# Substitutions in a minibinder against a sugar ABC transporter

The target was a sugar ABC transporter from a Betaproteobacteria bacterium.

Target sequence: MLYVVEMDFGGTSRQAEWDAWYLEHLHVLLSLPGFHTAQRFVCLTPWRAPWLAIYTVDSPAVFESVPYRARGGRDSTGEWKPLMRNWDRNVFDGLERAPAVGTEQALLLTDAEPASIGELDVDFCWLEAVGLDRTVTRRGLAVVDAMLGRRLALTPMSPVRAYRPLMAQLDSSAPGSRDSGLQA

Starting binder: DEEDEDEDDEDEDDEDEEDDDEEVLRDFREDIRLSAKNFLKYFAIIASEGGDSEEGEELFEILFRRFLANLQVLFKRAINRMKRRRRRR

Structure prediction before any mutation:
Amino acid sequence: MLYVVEMDFGGTSRQAEWDAWYLEHLHVLLSLPGFHTAQRFVCLTPWRAPWLAIYTVDSPAVFESVPYRARGGRDSTGEWKPLMRNWDRNVFDGLERAPAVGTEQALLLTDAEPASIGELDVDFCWLEAVGLDRTVTRRGLAVVDAMLGRRLALTPMSPVRAYRPLMAQLDSSAPGSRDSGLQA
Amino acid sequence: DEEDEDEDDEDEDDEDEEDDDEEVLRDFREDIRLSAKNFLKYFAIIASEGGDSEEGEELFEILFRRFLANLQVLFKRAINRMKRRRRRR
């Protein structure tokens, strides 16, 4: 299942500091039971919540664990909390694993109904919200070539958002992976 | 069940609680404003480049259909946020 987090960041003068904090936060989450991958993205066009993180998780139950509540919730954002706005946190079913998006690719998301985007001829994987905020019922997800993603997002009043990766996908491979940089 | 109750006037905690209804309505208003501004921008472009032509009329129809789809997404999101974090299943 995919844990998908969208937000805006109001502290542009502290962007590099926030990005460094966020990278550590990804490693903290990947050290927890049931978290397997993490990757951050930024929307290529203006959007109310342009910063995106996608994780692979076992199920919504990972958020009820004691380790998660201690280190991984919204309260773990500390001083950053007032600057992080328009939060959407959703768990989606429909994929076992988040796709790894390369630097020459783009991630597409859409919350529009399938009938209203059929003309785009994009092979979306349709995900269903099963946990957390449930701000949307269904979400379309696709990985496309970066130029196609940019073109689709720049279409007037586009029904899709395109994102570029900010980093390579982190992969804990299994619980207790040493490559996560957290806990030995 | 469509039960959505405002919490007390006073914010009790800063935990992972459901969104404040006033915040949801403020965000919805801003989202609508930005969507409408973007629509009018492209409407003006089409109008300036021959909006009275058959091609221009087709572009207006496409633009309007997309604007309605966007409004539907914004509306559904706002409603879902007001309903608290209820199970969908």

All structures and binding effects below were inferred by computation rather than observed in experiments.

## Variant 1

Should the binder carry D11F/L34F/R77Q, the prediction was a steep fall in affinity. No reliable complex emerged. Binder Asp11 and Leu34 had made no lasting contacts, while Arg77 had formed a salt bridge with target Asp88, despite lying near the like-charged target Arg48. Neutral glutamine cannot keep that bridge, but its share of the loss was unclear.

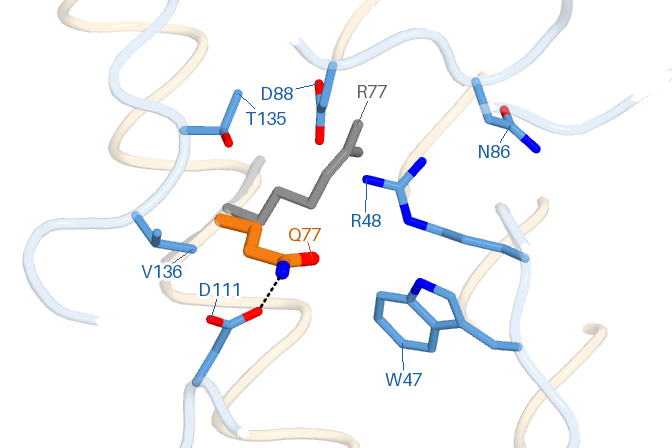
R77Q near target Arg48 and Asp88, with the old side chain gray, the new one orange and target residues blue. Only one of the repeated predictions is pictured each time, with dashes for its possible hydrogen bonds; the text follows the consensus of the predictions, so the two can differ.

## Variant 2

Computationally, the binder carrying D27H/R66W/R77I bound less well than the starting design. The pose shifted, and binder His27 gained a hydrogen bond to target Asn86. Trp66 lay against the target's Leu120 and Thr155–Pro159 stretch, but gave up arginine's salt bridge to Glu119. Ile77 touched target Thr135, leaving binder Arg81 to pair with target Asp88. The new packing apparently did not make up for the interactions lost.

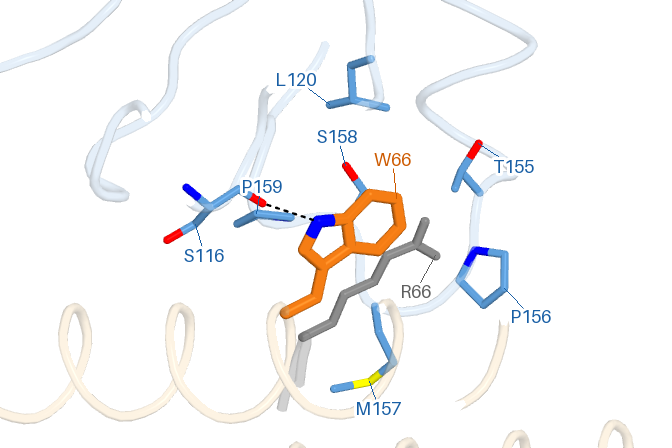
R66W with target Ser116, Leu120 and Met157.

## Variant 3

With D27Y/R77D/N80K introduced, predicted affinity fell sharply, and the binder had no dependable placement. Its Asp27 had been free of steady contacts, whereas Asn80 had hydrogen-bonded to the backbone of target Thr135. Aspartate at binder position 77 would face target Asp88, plausibly turning attraction into repulsion.

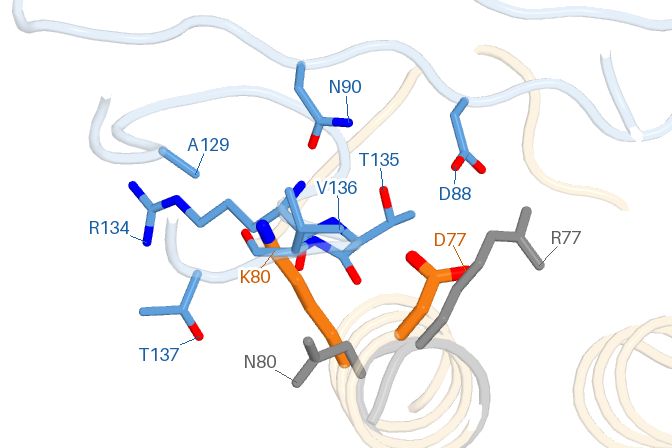
R77D/N80K laid onto the earlier pose, near target Asp88 and Thr135.

## Variant 4

A binder carrying Y42L/R77Q/R88M was expected to bind far more weakly, and its pose was uncertain. Binder Tyr42 had rested on target Pro156 and Met157, which the smaller leucine might cover less well. The Arg77 salt bridge was also removed again, while binder Arg88 had no regular contact to lose.

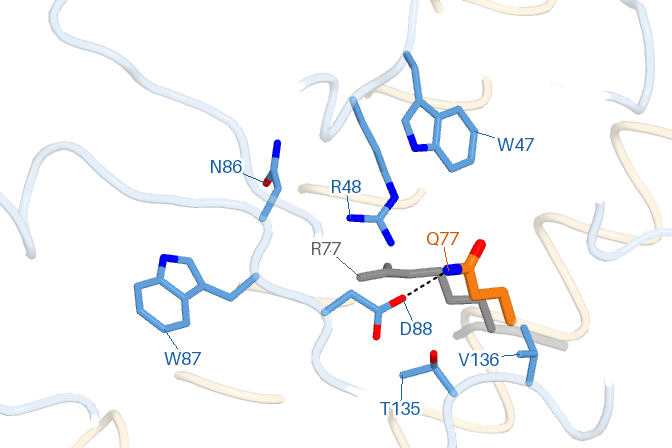
R77Q beside target Trp47, Asp88 and Thr135.

## Variant 5

In the calculations, E10A/D27R/L34F bound more favorably than the starting design and became the best design so far. Two previously idle positions on the binder's first helix joined the interface. Arg27 formed a salt bridge with target Asp88 and hydrogen bonds to the backbone of Asn86 and Trp87, a good match for its long, positive side chain. Phe34 laid its ring against target Pro46, Trp47 and Arg48. Loop position 10 stayed out of contact.

The pose shifted too: binder Leu74 reached target Trp47, and binder Arg77 moved away from target Arg48 and gained a bridge to Glu6. Binder Asn38 left target Met157. L34F had also been in variant 1, so it was no guarantee of improvement.

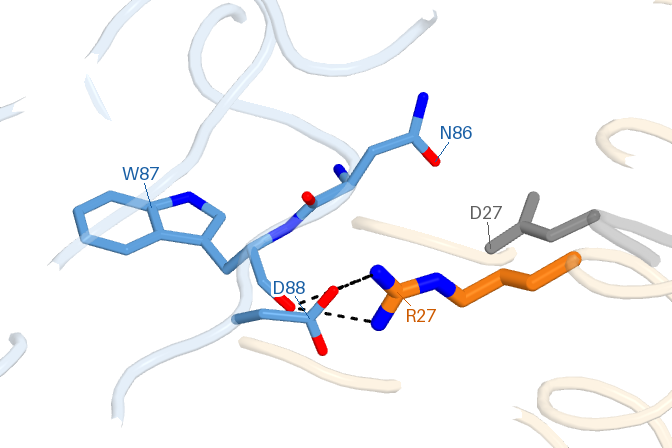
D27R with target Asn86, Trp87 and Asp88.

## Variant 6

With D9E/D13E/L74A introduced, modelled affinity held roughly steady, and variant 5 was kept. Binder positions 9 and 13 made no lasting contacts before or after. Ala74 lost leucine's contact with target Trp47, but in a shifted pose binder Asn38 and Asn70 engaged target Met157, perhaps compensating.

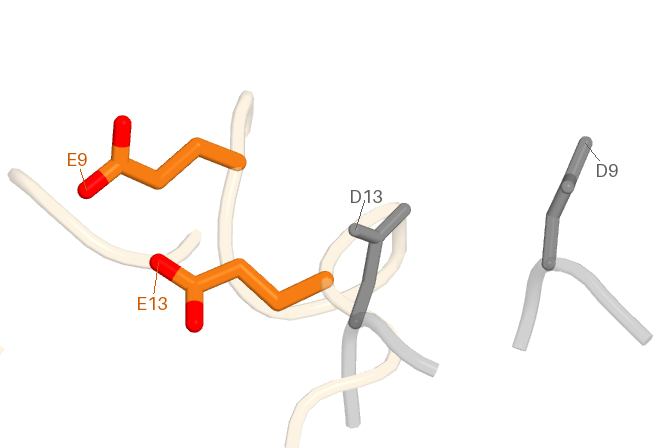
D9E/D13E, with the old binder laid onto the new pose and no target residue close enough to draw.

## Variant 7

Were the binder to carry D8S/R66K/R77Q, its predicted affinity would drop far below that of the best design so far. No trustworthy pose was found. Binder Asp8 had been off the interface, but Arg66 had hydrogen-bonded to the backbone of target Pro156 and lain against Met157 and Pro159. Lysine keeps the charge without the flat guanidinium group. Glutamine at 77 also removed salt bridges to target Glu6, Asp88 and Asp111.

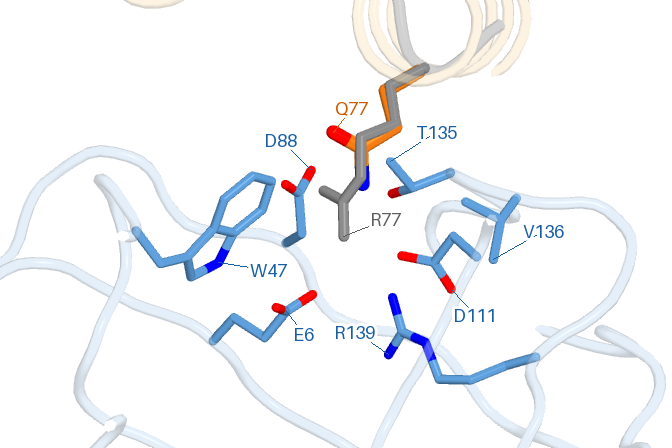
R77Q laid onto the earlier pose, near target Glu6, Asp88 and Asp111.

## Variant 8

Computationally, D13Y/L63R/V73L bound much worse than the best design so far, without a credible pose. Binder Leu63 had contacted target Met157, so arginine would put a charge against a hydrophobic side chain. Binder Val73 had fitted against target Asp111 and Ala112, where leucine might be too bulky. Position 13 had offered no steady contact.

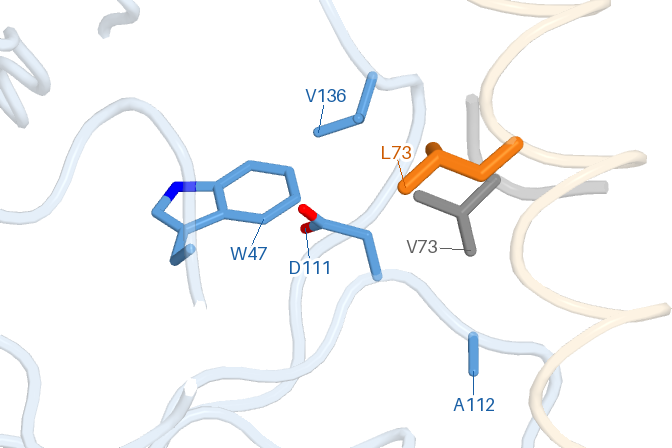
V73L laid onto the earlier pose, near target Asp111 and Ala112.

## Variant 9

With D8S/F34Y/F43L introduced, computed affinity fell steeply. The binder adopted a different pose, in which Tyr34 hydrogen-bonded to target Asp8 and touched Arg85, abandoning the Pro46–Arg48 patch. The added hydroxyl may have favored polar surroundings. Binder positions 8 and 43 stayed off the target, although F43L could have altered the binder's own packing.

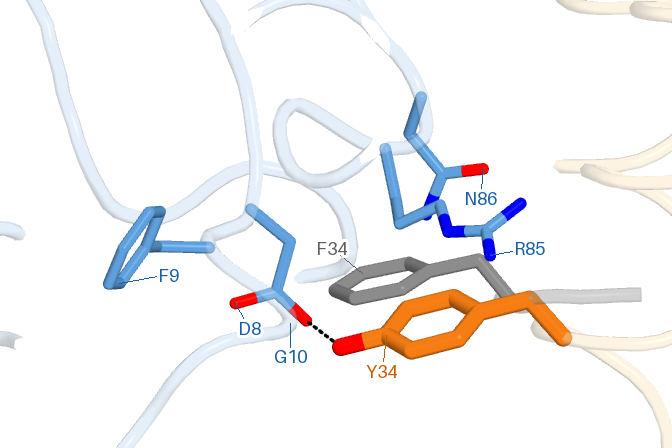
F34Y near target Asp8 and Arg85, with the old binder laid onto the new pose.

## Variant 10

Should the binder carry E30K/R66H/R77Q, little change in affinity was predicted, so variant 5 remained the best design so far. Binder Lys30 lost glutamate's salt bridge to target Arg48. His66 preserved the hydrogen bond to the target's Pro156 backbone and packed along Met157–Pro159. Gln77 retained only a contact with target Val136.

New contacts from binder Asn38 and Asn70 to target Met157, and from binder Arg81 to target Thr135, may have offset the losses. Arg77 was therefore not indispensable, though the contacts did not fully explain why glutamine was tolerated here.

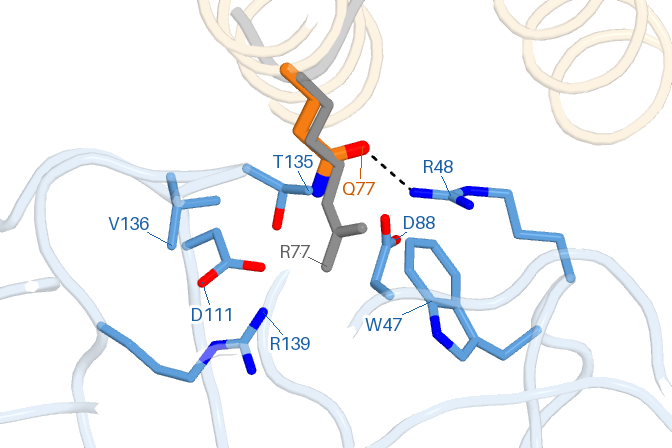
R77Q among target Asp88, Asp111 and Val136.

## Variant 11

As modelled, D31V/R66A/A69L bound far less favorably than the best design so far and had no well-defined pose. Binder Val31 could not keep aspartate's salt bridge to target Arg48, and Ala66 was too short to reproduce arginine's contacts around target Pro156. Binder Ala69 had only grazed target Ser116, and leucine's own effect there could not be separated out.

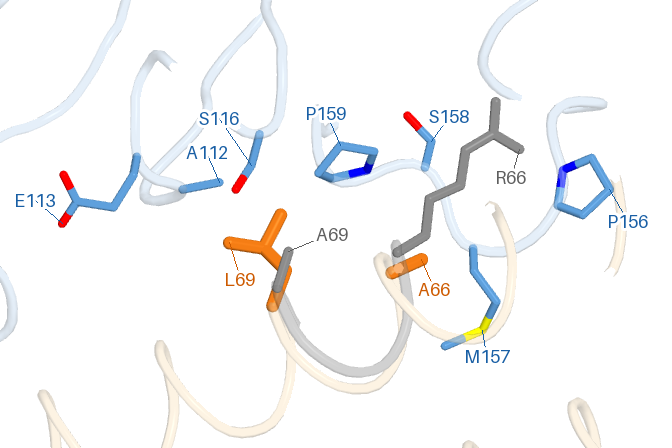
R66A/A69L laid onto the earlier pose, near target Ser116, Pro156 and Met157.

## Variant 12

With D9V/R27F/D31E introduced, predicted affinity dropped heavily, and docking was uncertain. Binder Phe27 could supply neither arginine's bridge to target Asp88 nor its hydrogen bonds to the neighboring backbone, a likely cost. Glu31 kept the charge that had paired with target Arg48, but with a longer reach. Position 9 had been out of contact.

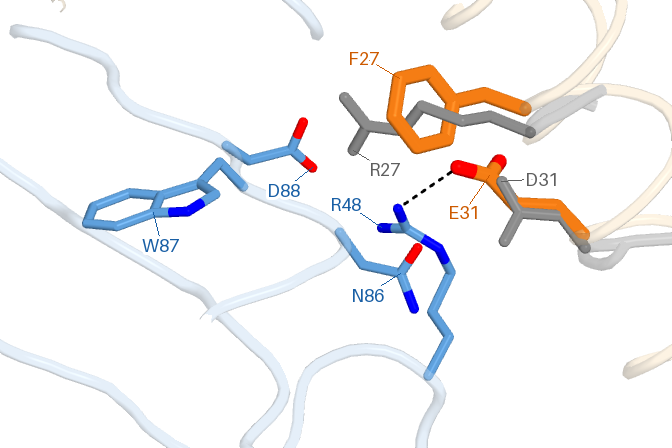
R27F/D31E with target Arg48, Asn86 and Asp88.

## Variant 13

A binder carrying E30Q/F39Y/L63I was predicted to lose much of its affinity, with no convincing pose. Gln30 removed the charge facing target Arg48, though variant 10 had tolerated losing that bridge. Binder Phe39 had brushed target Met157, and Leu63 had sat against it. An added hydroxyl or a β-branched side chain may have disturbed that fit.

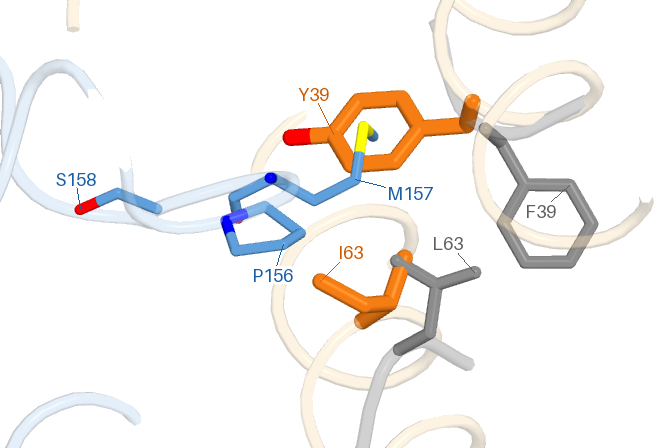
F39Y/L63I laid onto the earlier pose, beside target Pro156 and Met157.

## Variant 14

Computationally, D8S/D9T/A69I bound better than variant 5 and replaced it as the best design so far. On the binder's second helix, Ile69 packed against target Ser116, which alanine had scarcely reached, and neighboring Asn70 gained a hydrogen bond to the backbone of target Met157. Filling that gap was a plausible explanation. However, the binder's loop also lost two negative charges at positions 8 and 9, which could have mattered even without direct contacts.

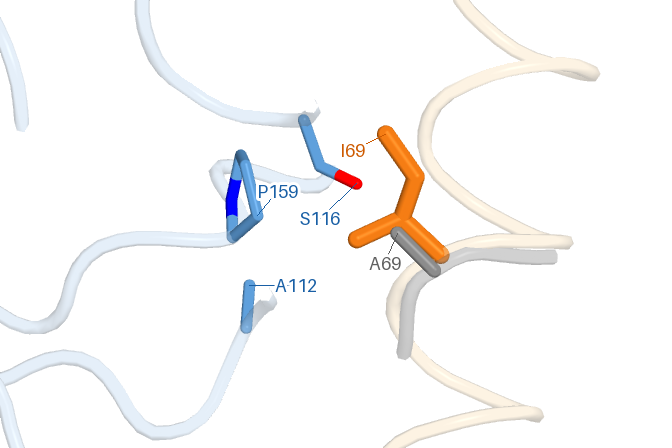
A69I with target Ala112, Ser116 and Pro159.

## Variant 15

With E5M/S8T/Y42W introduced, expected affinity fell far below that of variant 14. The binder took a different pose, with Trp42 against target Thr45, Pro46 and Pro50 instead of tyrosine's partners, Pro156 and Met157. The larger ring may not have fitted the original site. Binder positions 5 and 8 remained off the interface.

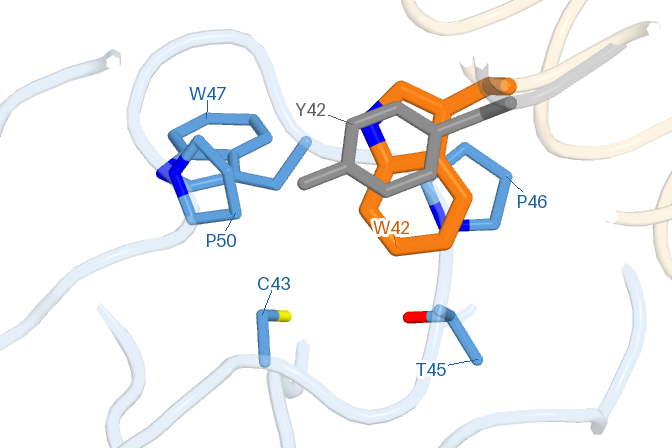
Y42W near target Thr45, Pro46 and Pro50, with the old binder laid onto the new pose.

## Variant 16

Were the binder to carry E5Q/R65Y/R77K, its computed affinity would again fall sharply from that of variant 14. The pose shifted, and binder Tyr65 traded arginine's salt bridge to target Glu119 for packing on Met157. Lys77 kept the bridge to target Asp88 and hydrogen-bonded to the Trp87 backbone, but lost Glu6 and Asp111. Position 5 made no steady contact. The lost charge pairs may together have accounted for the drop.

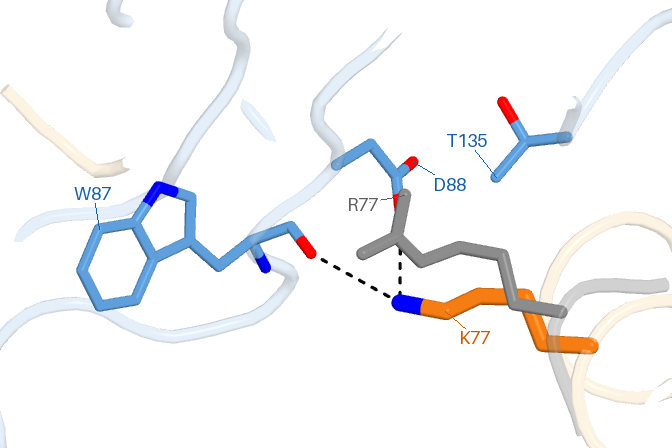
R77K near target Trp87, Asp88 and Thr135, with the old binder laid onto the new pose.

## The best design and what the target favors

Variant 14 was the best overall, carrying D8S/D9T/E10A/D27R/L34F/A69I. It was predicted to bind far better than the starting design, with a confidently modelled interface.

Final binder: DEEDEDESTADEDDEDEEDDDEEVLRRFREDIRFSAKNFLKYFAIIASEGGDSEEGEELFEILFRRFLINLQVLFKRAINRMKRRRRRR

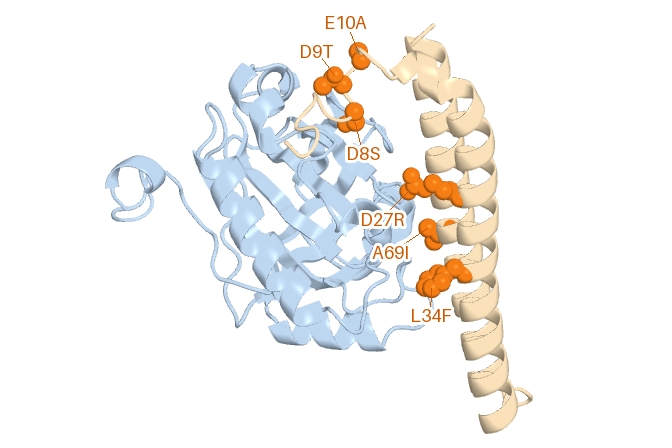
The final complex, with the target pale blue, the binder pale orange and side chains that differ from the start as orange spheres.

Substitutions always came in groups, so single-position preferences remain inferences. On the binder's first helix, the predictions favored Arg27 facing target Asp88, an acidic Asp31 facing Arg48, and an aromatic Phe34 on Pro46–Arg48. They also favored covering target Met157 with binder Phe39, Tyr42, Leu63 and Phe67.

On the second helix, they favored hydrophobic Ile69 and Val73 against target Ser116 and Ala112, with positive Arg65 and Lys76 pairing with target Glu119 and Glu113. Binder Arg66 hydrogen-bonded to the target's Pro156 backbone, and Arg77 bridged target Glu6, Asp88 and Asp111. His66 with Gln77 was tolerated in one combination, as was Ala74 in another.

The predictions argued against combinations that removed Arg27, put an acid at binder position 77, added a hydroxyl at 34, or reshaped the hydrophobic side chains around target Met157. Even lysine in place of arginine at 66 or 77 appeared only in variants predicted to bind much more weakly.